# Editing a nanobody against a DjlA N-terminal domain-containing protein

The target is a co-chaperone DjlA N-terminal domain-containing protein from Oceanospirillaceae.

Target sequence: MAFFSKVKEAAQQFKEAVTTEVSKFKNKEFLDGAMAICAWVAAADGDISSEEKSKMAGYVKQSDALKVFDQNKVIERFNYFAEKFEFDASIGKGEALQAIERAVEKNPSCSRILVQVGIAIGKADGDFDANEKKVISDVCIALGLTASEFDI

Starting nanobody, numbered sequentially along the chain: QVQLQESGGGLVQPGGSLRLSCAASGDLFSKYTMGWYRQAPGHQRELVAVKPRFGGPRYTESVKGRFTISRDNARKMVYLQMNSLKPEDTAVYYCNAVLLALIGRDLEVLDYWGQGTQVTVSS

Predicted complex (target, then binder):
């Protein structure tokens, strides 16, 4: 009883913290960084199909954490980064890393929230696999964070 | 390529203070995450403090409130101010620099270490 109650309570507090923190960073750079990491997670195995792109765009559109933004803008930015990955994975990675770094440069306190957005989107796909975890690990390294902080 | 050189270690009494310095050479210093690690005899190397490119420092729990990491990008220097030193702080202290870089077509972790400086805390 107490053990399962603690786990449920932690999961709810995580969702509330992510939603609240995202609303504090309602700006272009944060949105770009967030959509870049979502697209990168969607392309974690090195490419992204039209089906995967549409599926992930649906998850992004329905995300409670991102509803503080204009949803048309959210999808536009997601598609921009997803299309870079679709064109060339190394170009996609480079553009995504740059967007993530610009968001953190503008507001350094958003670094953990960006990682949490990526984790949330990876889990929304229902199968947070090794390739998606590698993307999160790389983002953590880029931001001076440790993946173990996020229990992944 | 980055080269790191630590200095400022030595023998100090419990309760004392030391300031470690790490001089870096090479390009792009301001883009690296800088850190201090330590290794006591018979133990694995452990994180002490990390200063990301952006944002505030992080510390291992046992040194919070006693140690302060700082960096000077213009001089390419990283410092560790160690106060209220305890015998359990005795270790070789290493400066570390980490960068995720796109090399060719793949992301690579660039991970550089200094040679270390000994800190000994004993009465």
């Amino acid at each position: 009883m107490a053990f399962f109650s603690k786990v449920k309570e932690a999961a709810q507090q995580f969702k509330e913290a992510v939603t609240t923190e995202v609303s504090k960073f309602k700006n272009k750079e944060f949105l770009d960084g967030a959509m870049a990491i979502c697209a990168w997670v969607a392309a974690a195995d090195g490419d992204i199909s039209s089906e995967e792109k549409s599926k992930m765009a649906g998850y992004v559109k329905q995300s409670d954490a991102l509803k503080v933004f204009d949803q048309n803008k959210v999808i536009e930015r997601f598609n921009y980064f997803a299309e870079k990955f679709e064109f060339d994975a190394s170009i996609g990675k480079g553009e995504a890393l740059q967007a993530i770094e610009r968001a953190v440069e503008k507001n350094p306190s958003c670094s953990r929230i960006l990682v949490q957005v990526g984790i949330a989107i990876g889990k929304a796909d229902g199968d947070f696999d090794a390739n998606e975890k590698k993307v999160i690990s790389d983002v953590c390294i880029a931001l001076g964070l440790t993946a173990s902080e996020f229990d992944i | 390529q980055v080269q790191l050189q630590e200095s400022g270690g030595g023998l100090v009494q419990p309760g004392g203070s030391l300031r470690l310095s790490c001089a870096a050479s090479g390009d792009l210093f301001s883009k690296y995450t800088m850190g201090w690690y330590r290794q006591a005899p018979g133990h694995q190397r452990e994180l002490v403090a990390v200063k990301p490119r952006f944002g505030g420092p992080r510390y291992t729990e046992s040194v919070k409130g006693r140690f302060t990491i700082s960096r000077d990008n213009a001089r390419k220097m990283v410092y560790l101010q160690m106060n209220s030193l305890k015998p359990e702080d005795t270790a070789v202290y290493y400066c570390n620099a980490v960068l995720l870089a796109l090399i060719g077509r793949d992301l690579e972790v660039l991970d550089y270490w200094g040679q270390g400086t000994q800190v000994t805390v004993s009465s």

All structures and outcomes here are computed predictions, and no affinity has been measured.

## Round 1: T33→N + D106→E

This pair is predicted to bind more tightly than the starting design and becomes the current lead. In CDR1, T33 only rests against target G144, whereas N33 also hydrogen-bonds to the backbone of target I141 and A142. Binder R105 gains a backbone hydrogen bond to target S90. Position 106 has no steady contact either way, so asparagine's amide is the likelier contributor, though it is not tested alone.

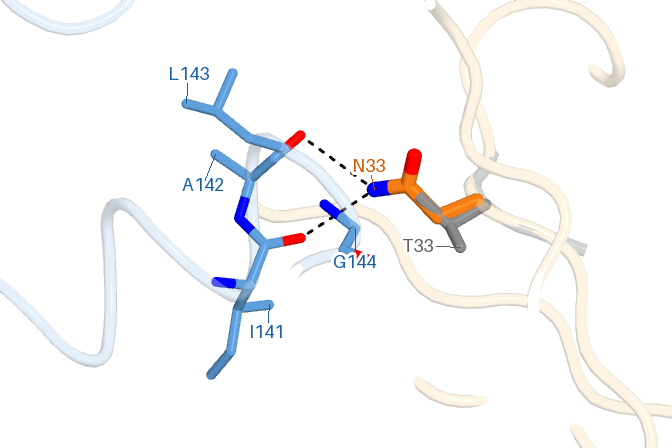
T33→N beside target I141, A142 and G144, with the old side chain gray, the new one orange and target residues blue. Here and below, any dashes link polar atoms that lie close in one sampled model; a bond that most other predictions lack is treated as absent in the text.

## Round 2: F54→Y + L100→F + V109→M

The result is a large predicted loss. In the lead, F54 of CDR2 lies against target V104 and E105, while in CDR3, L100 meets target L97, D138 and A142, and V109 meets I141. The variant has no reliable modelled placement. All three replacements are larger, so crowding is plausible.

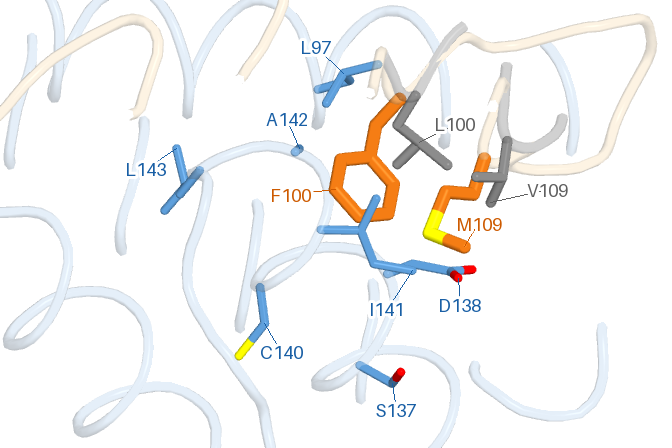
L100→F + V109→M, laid onto the earlier pose, near target L97, D138 and I141.

## Round 3: L107→S

Predicted binding is sharply reduced. L107 in CDR3 covers target W40 and K93, while serine instead hydrogen-bonds to target K134 and D138. Binder L102 gains contact with target K93 and L97, and G104 bonds to S90, but R105 loses its salt bridge to target D88 and its packing against S90. In this setting, the new contacts apparently fail to repay those lost.

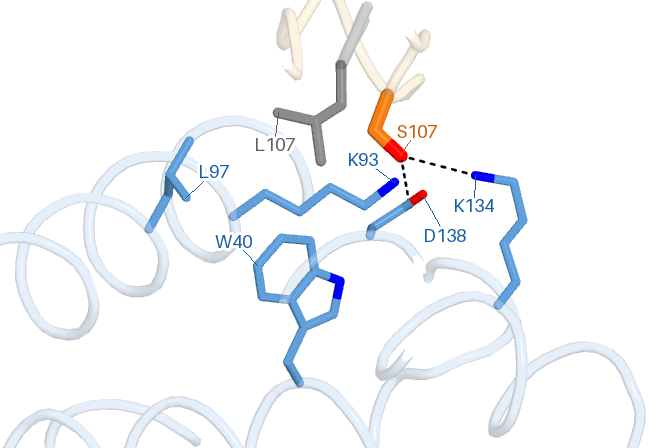
L107→S among target W40, K93, K134 and D138.

## Round 4: P52→W + R53→H

These CDR2 edits are predicted to be severely damaging. P52 only grazes target L143, and R53 forms a salt bridge with target E101. The variant cannot be placed with confidence. Tryptophan may distort the loop, and the shorter, mostly neutral histidine is a poor partner for glutamate.

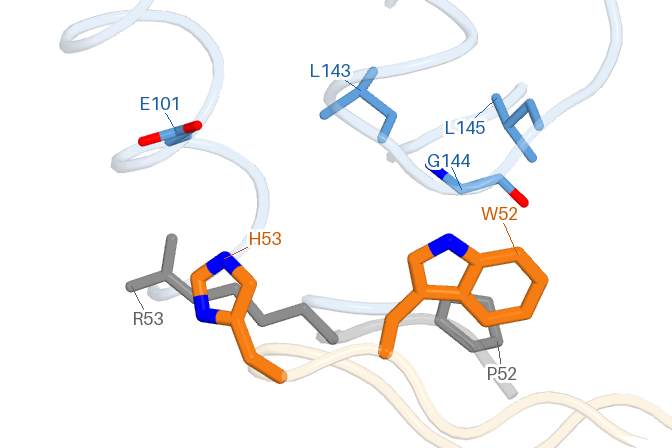
P52→W + R53→H near target E101 and L143.

## Round 5: F54→H + L102→S + L107→S

This variant is predicted to bind far more weakly, and its position on the target is uncertain. All three hydrophobic side chains become polar: F54 at target V104 and E105, L107 at W40 and K93, and L102, which brushes S90 and G94. Too much nonpolar surface may disappear at once.

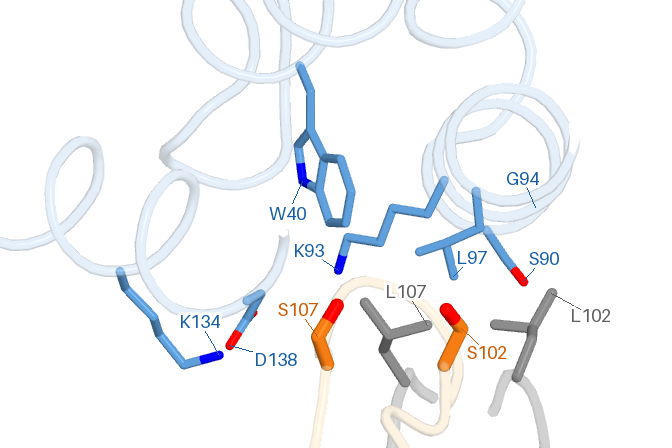
L102→S + L107→S near target W40, S90, K93 and G94.

## Round 6: N33→L + R53→Y + F54→A

Predicted binding falls steeply, with no dependable model of the complex. Leucine cannot make N33's hydrogen bonds to the target backbone, tyrosine lacks the charge to pair with target E101, and alanine offers little surface to target V104 and E105. Any of these could contribute.

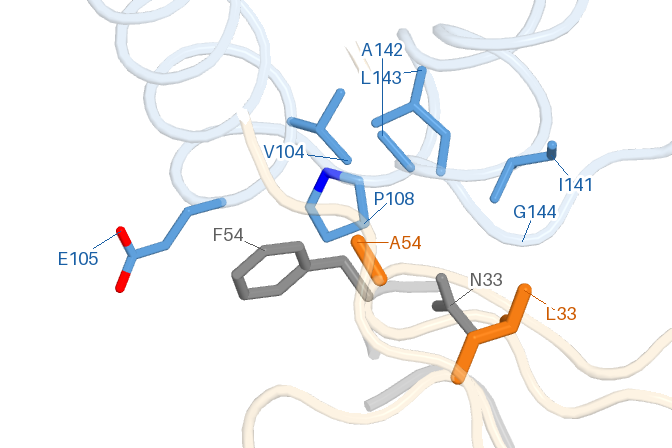
N33→L + F54→A, laid onto the earlier pose, near target V104, E105, I141 and A142.

## Round 7: N33→T + M34→I + R53→K

The combination is a predicted loss. T33 still touches target G144 but gives up the hydrogen bonds to I141 and A142, and binder R105 loses its bond to target S90. K53 keeps the salt bridge with target E101, and position 34 has no steady contact. The missing hydrogen bonds seem the likeliest cause.

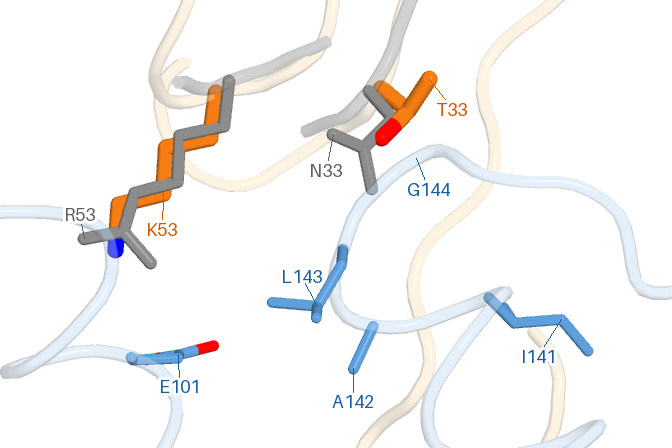
N33→T + R53→K with target E101, I141, A142 and G144.

## Round 8: F54→H + L100→G

Predicted binding is greatly reduced, and no convincing binding mode emerges. Glycine removes the side chain that met target L97, D138 and A142, and may loosen CDR3. Histidine puts a more polar ring beside target V104. Their effects cannot be separated.

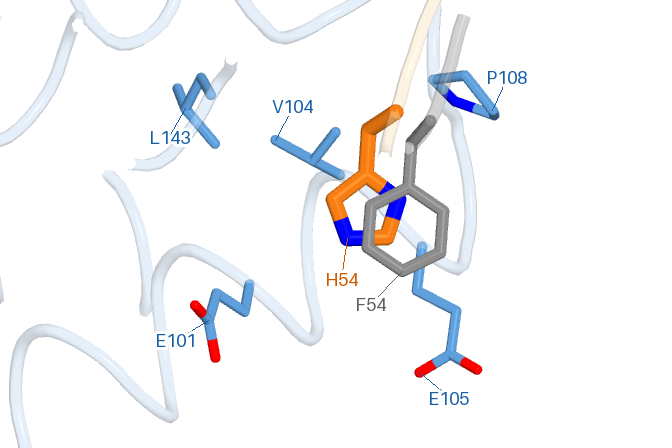
F54→H, laid onto the earlier pose, beside target V104 and E105.

## Round 9: L100→N + R105→E

A heavy predicted loss follows these CDR3 edits, leaving the docking uncertain. Asparagine is close to leucine in size but brings a polar amide to target L97 and A142. Glutamate reverses the charge that paired with target D88, which could turn attraction into repulsion.

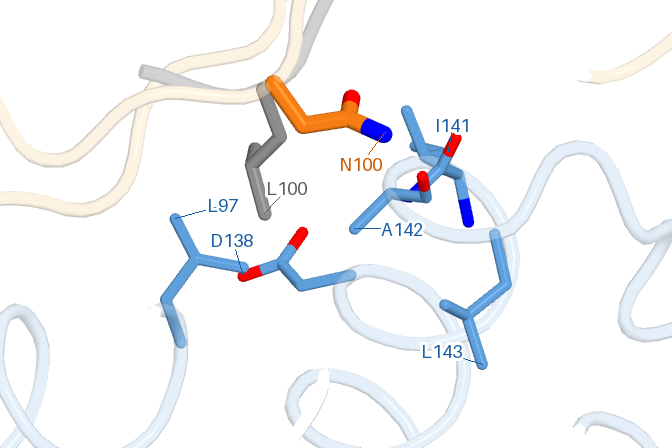
L100→N, laid onto the earlier pose, near target L97, D138 and A142.

## Round 10: N33→V + V50→L

The pair is predicted to be highly damaging and yields no trustworthy placement. Valine's side chain cannot hydrogen-bond to target I141 and A142. V50 in CDR2 only skims target G144, and a longer leucine might crowd that same spot.

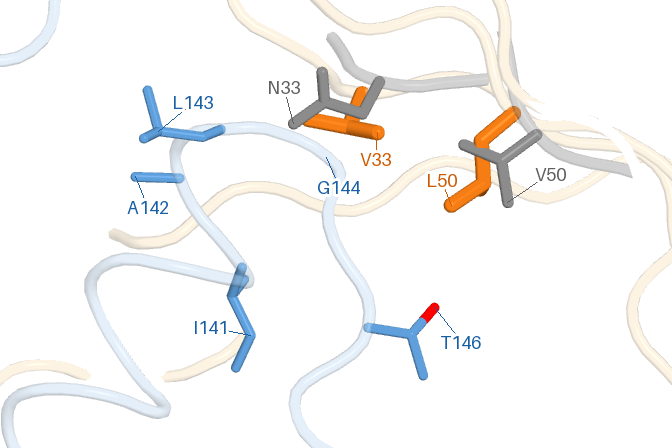
N33→V + V50→L near target I141, A142 and G144.

## Round 11: L99→R

Predicted binding is improved, and R99 joins N33 and E106 in the current lead. Neither leucine nor arginine at this CDR3 position touches the target steadily, so contacts do not explain the gain. An effect on loop shape or overall charge is possible.

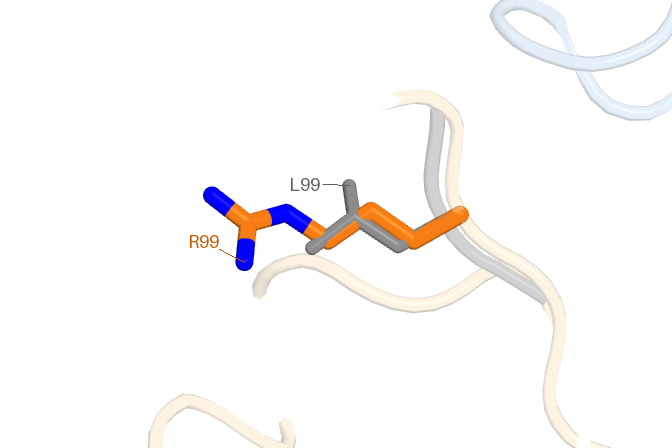
L99→R, with no target residue close enough to be drawn.

## Round 12: P52→R + L100→F

This design is predicted to bind much more weakly and cannot be docked reliably. Arginine replaces a compact, rigid proline at the fringe of target L143, while phenylalanine may fit poorly among target L97, D138 and A142. Both positions have fared badly before, always alongside other edits.

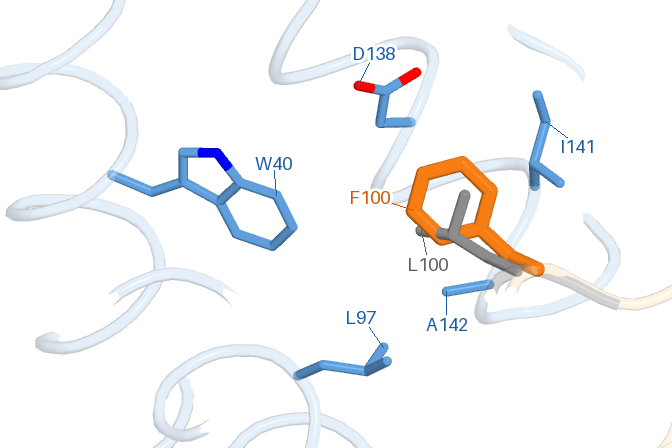
L100→F near target L97, D138 and A142.

## Round 13: L28→G + N33→T + R53→K

Predicted binding is reduced. Position 28 in CDR1 makes no steady contact, K53 preserves the salt bridge to target E101, and T33 again loses the hydrogen bonds to target I141 and A142. The echo of round 7 supports asparagine at 33, although a cost from lysine cannot be excluded.

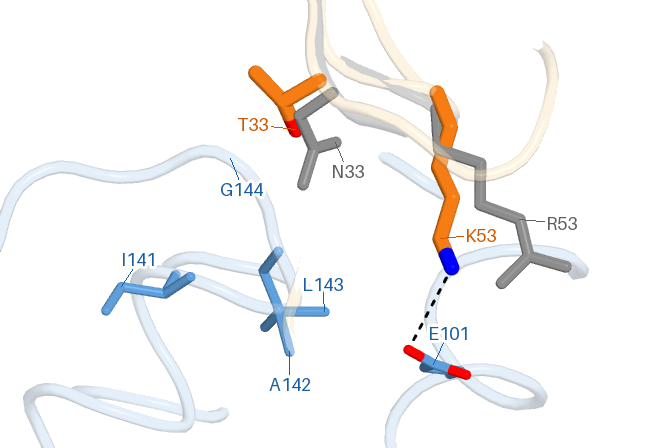
N33→T + R53→K beside target E101, I141 and A142.

## Round 14: G56→L + V98→K + L107→S

Together these are predicted to be advantageous, and all three enter the current lead. G56 in CDR2 has no steady contact, but L56 nestles against target loop residues P108 and S109, with a backbone-to-backbone hydrogen bond to P108. In CDR3, K98 lies against target I141, which valine only grazed. Binder F54 also reaches target E101.

As in round 3, S107 trades target W40 and K93 for hydrogen bonds to K134 and D138, binder L102 settles against K93 and L97, and R105 leaves D88. R105 now pairs with target D47. Since serine alone was a large predicted loss in the earlier lead, its value apparently depends on the other edits present.

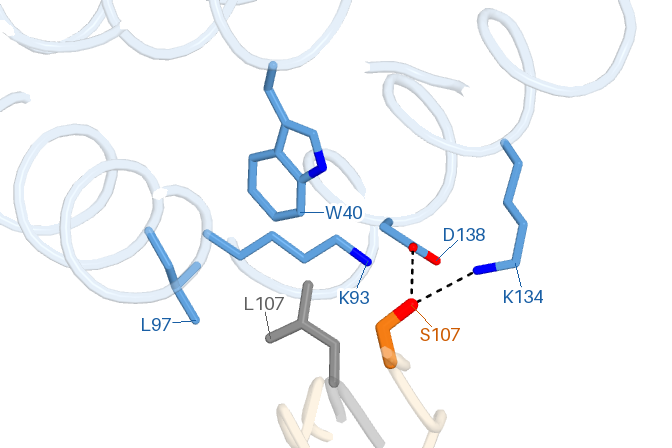
L107→S with target W40, K93, K134 and D138.

## Round 15: R105→H

Predicted binding is essentially unchanged, so the lead keeps arginine. Histidine gives up the salt bridge to target D47 and the hydrogen bond to G46, and binder G104 loses its bond to target S90. H105 still hydrogen-bonds to target S90 and K93, suggesting that the salt bridge is dispensable here.

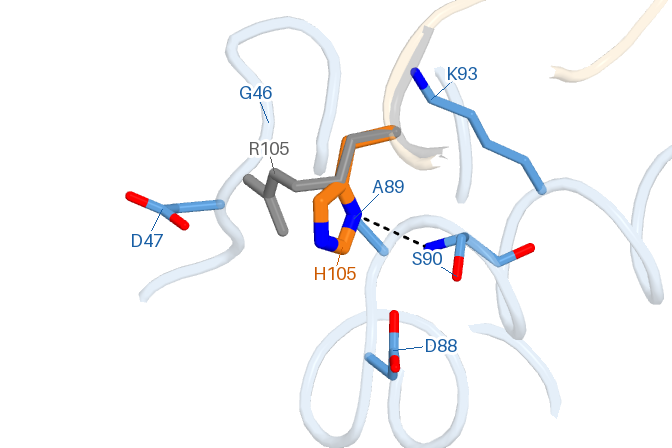
R105→H near target G46, D47, S90 and K93.

## Round 16: V50→F + F54→A + L56→I

These CDR2 edits are predicted to weaken binding. F50 makes fuller contact with target G144, and A54 still touches V104 and E105, but not E101. I56 loses leucine's hold on target P108 and S109, perhaps because it branches closer to the backbone. Binder R53 switches from target E101 to E105, K31 takes up E101, and R58 loses target L145 and E149. The rearranged contacts seem not to offset the losses.

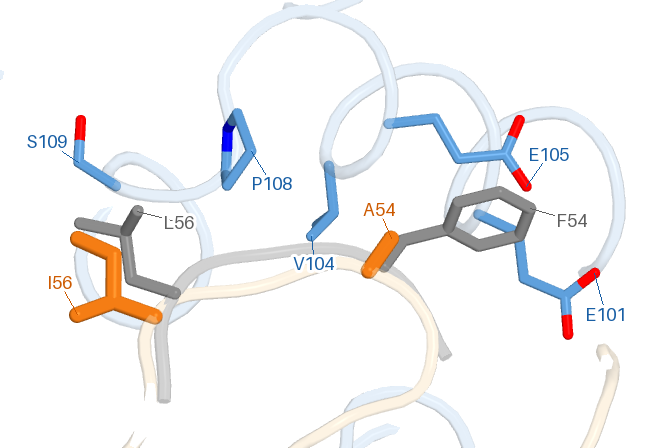
F54→A + L56→I near target E101, V104, E105, P108 and S109.

## The final design

The best design comes from round 14 and carries T33→N + G56→L + V98→K + L99→R + D106→E + L107→S. It is predicted to bind far more tightly than the start, with a confidently modelled interface.

Final sequence: QVQLQESGGGLVQPGGSLRLSCAASGDLFSKYNMGWYRQAPGHQRELVAVKPRFGLPRYTESVKGRFTISRDNARKMVYLQMNSLKPEDTAVYYCNAKRLALIGRESEVLDYWGQGTQVTVSS

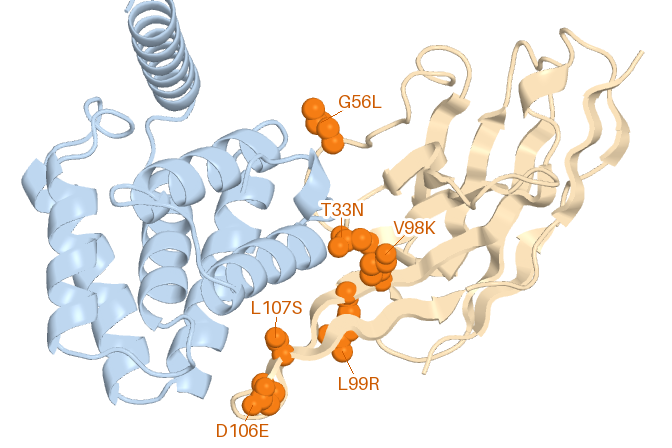
The final complex, with the target pale blue, the binder pale orange and side chains that differ from the start as orange spheres.

## What this target wants from a binder

The predictions favor asparagine at binder position 33, hydrogen-bonding to the target backbone at I141 and A142. In CDR2, they favor positive side chains at 53 and 58, facing target E101 and E149, with F54 against V104 and E105 and L56 against the P108 loop.

In CDR3, they favor leucines at 100 and 102 around target L97, with K98 and V109 against I141. R99 brings a predicted gain without direct contact. Position 105 accepts arginine or histidine near target S90 and K93, while serine at 107 is favored only in combination with other edits.

The predictions argue against nonpolar residues at 33, bulky replacements for P52, loss of charge at 53, an acid at 105, and replacing F54 or L100. These warnings come from combined edits, so none establishes the cost of a single change.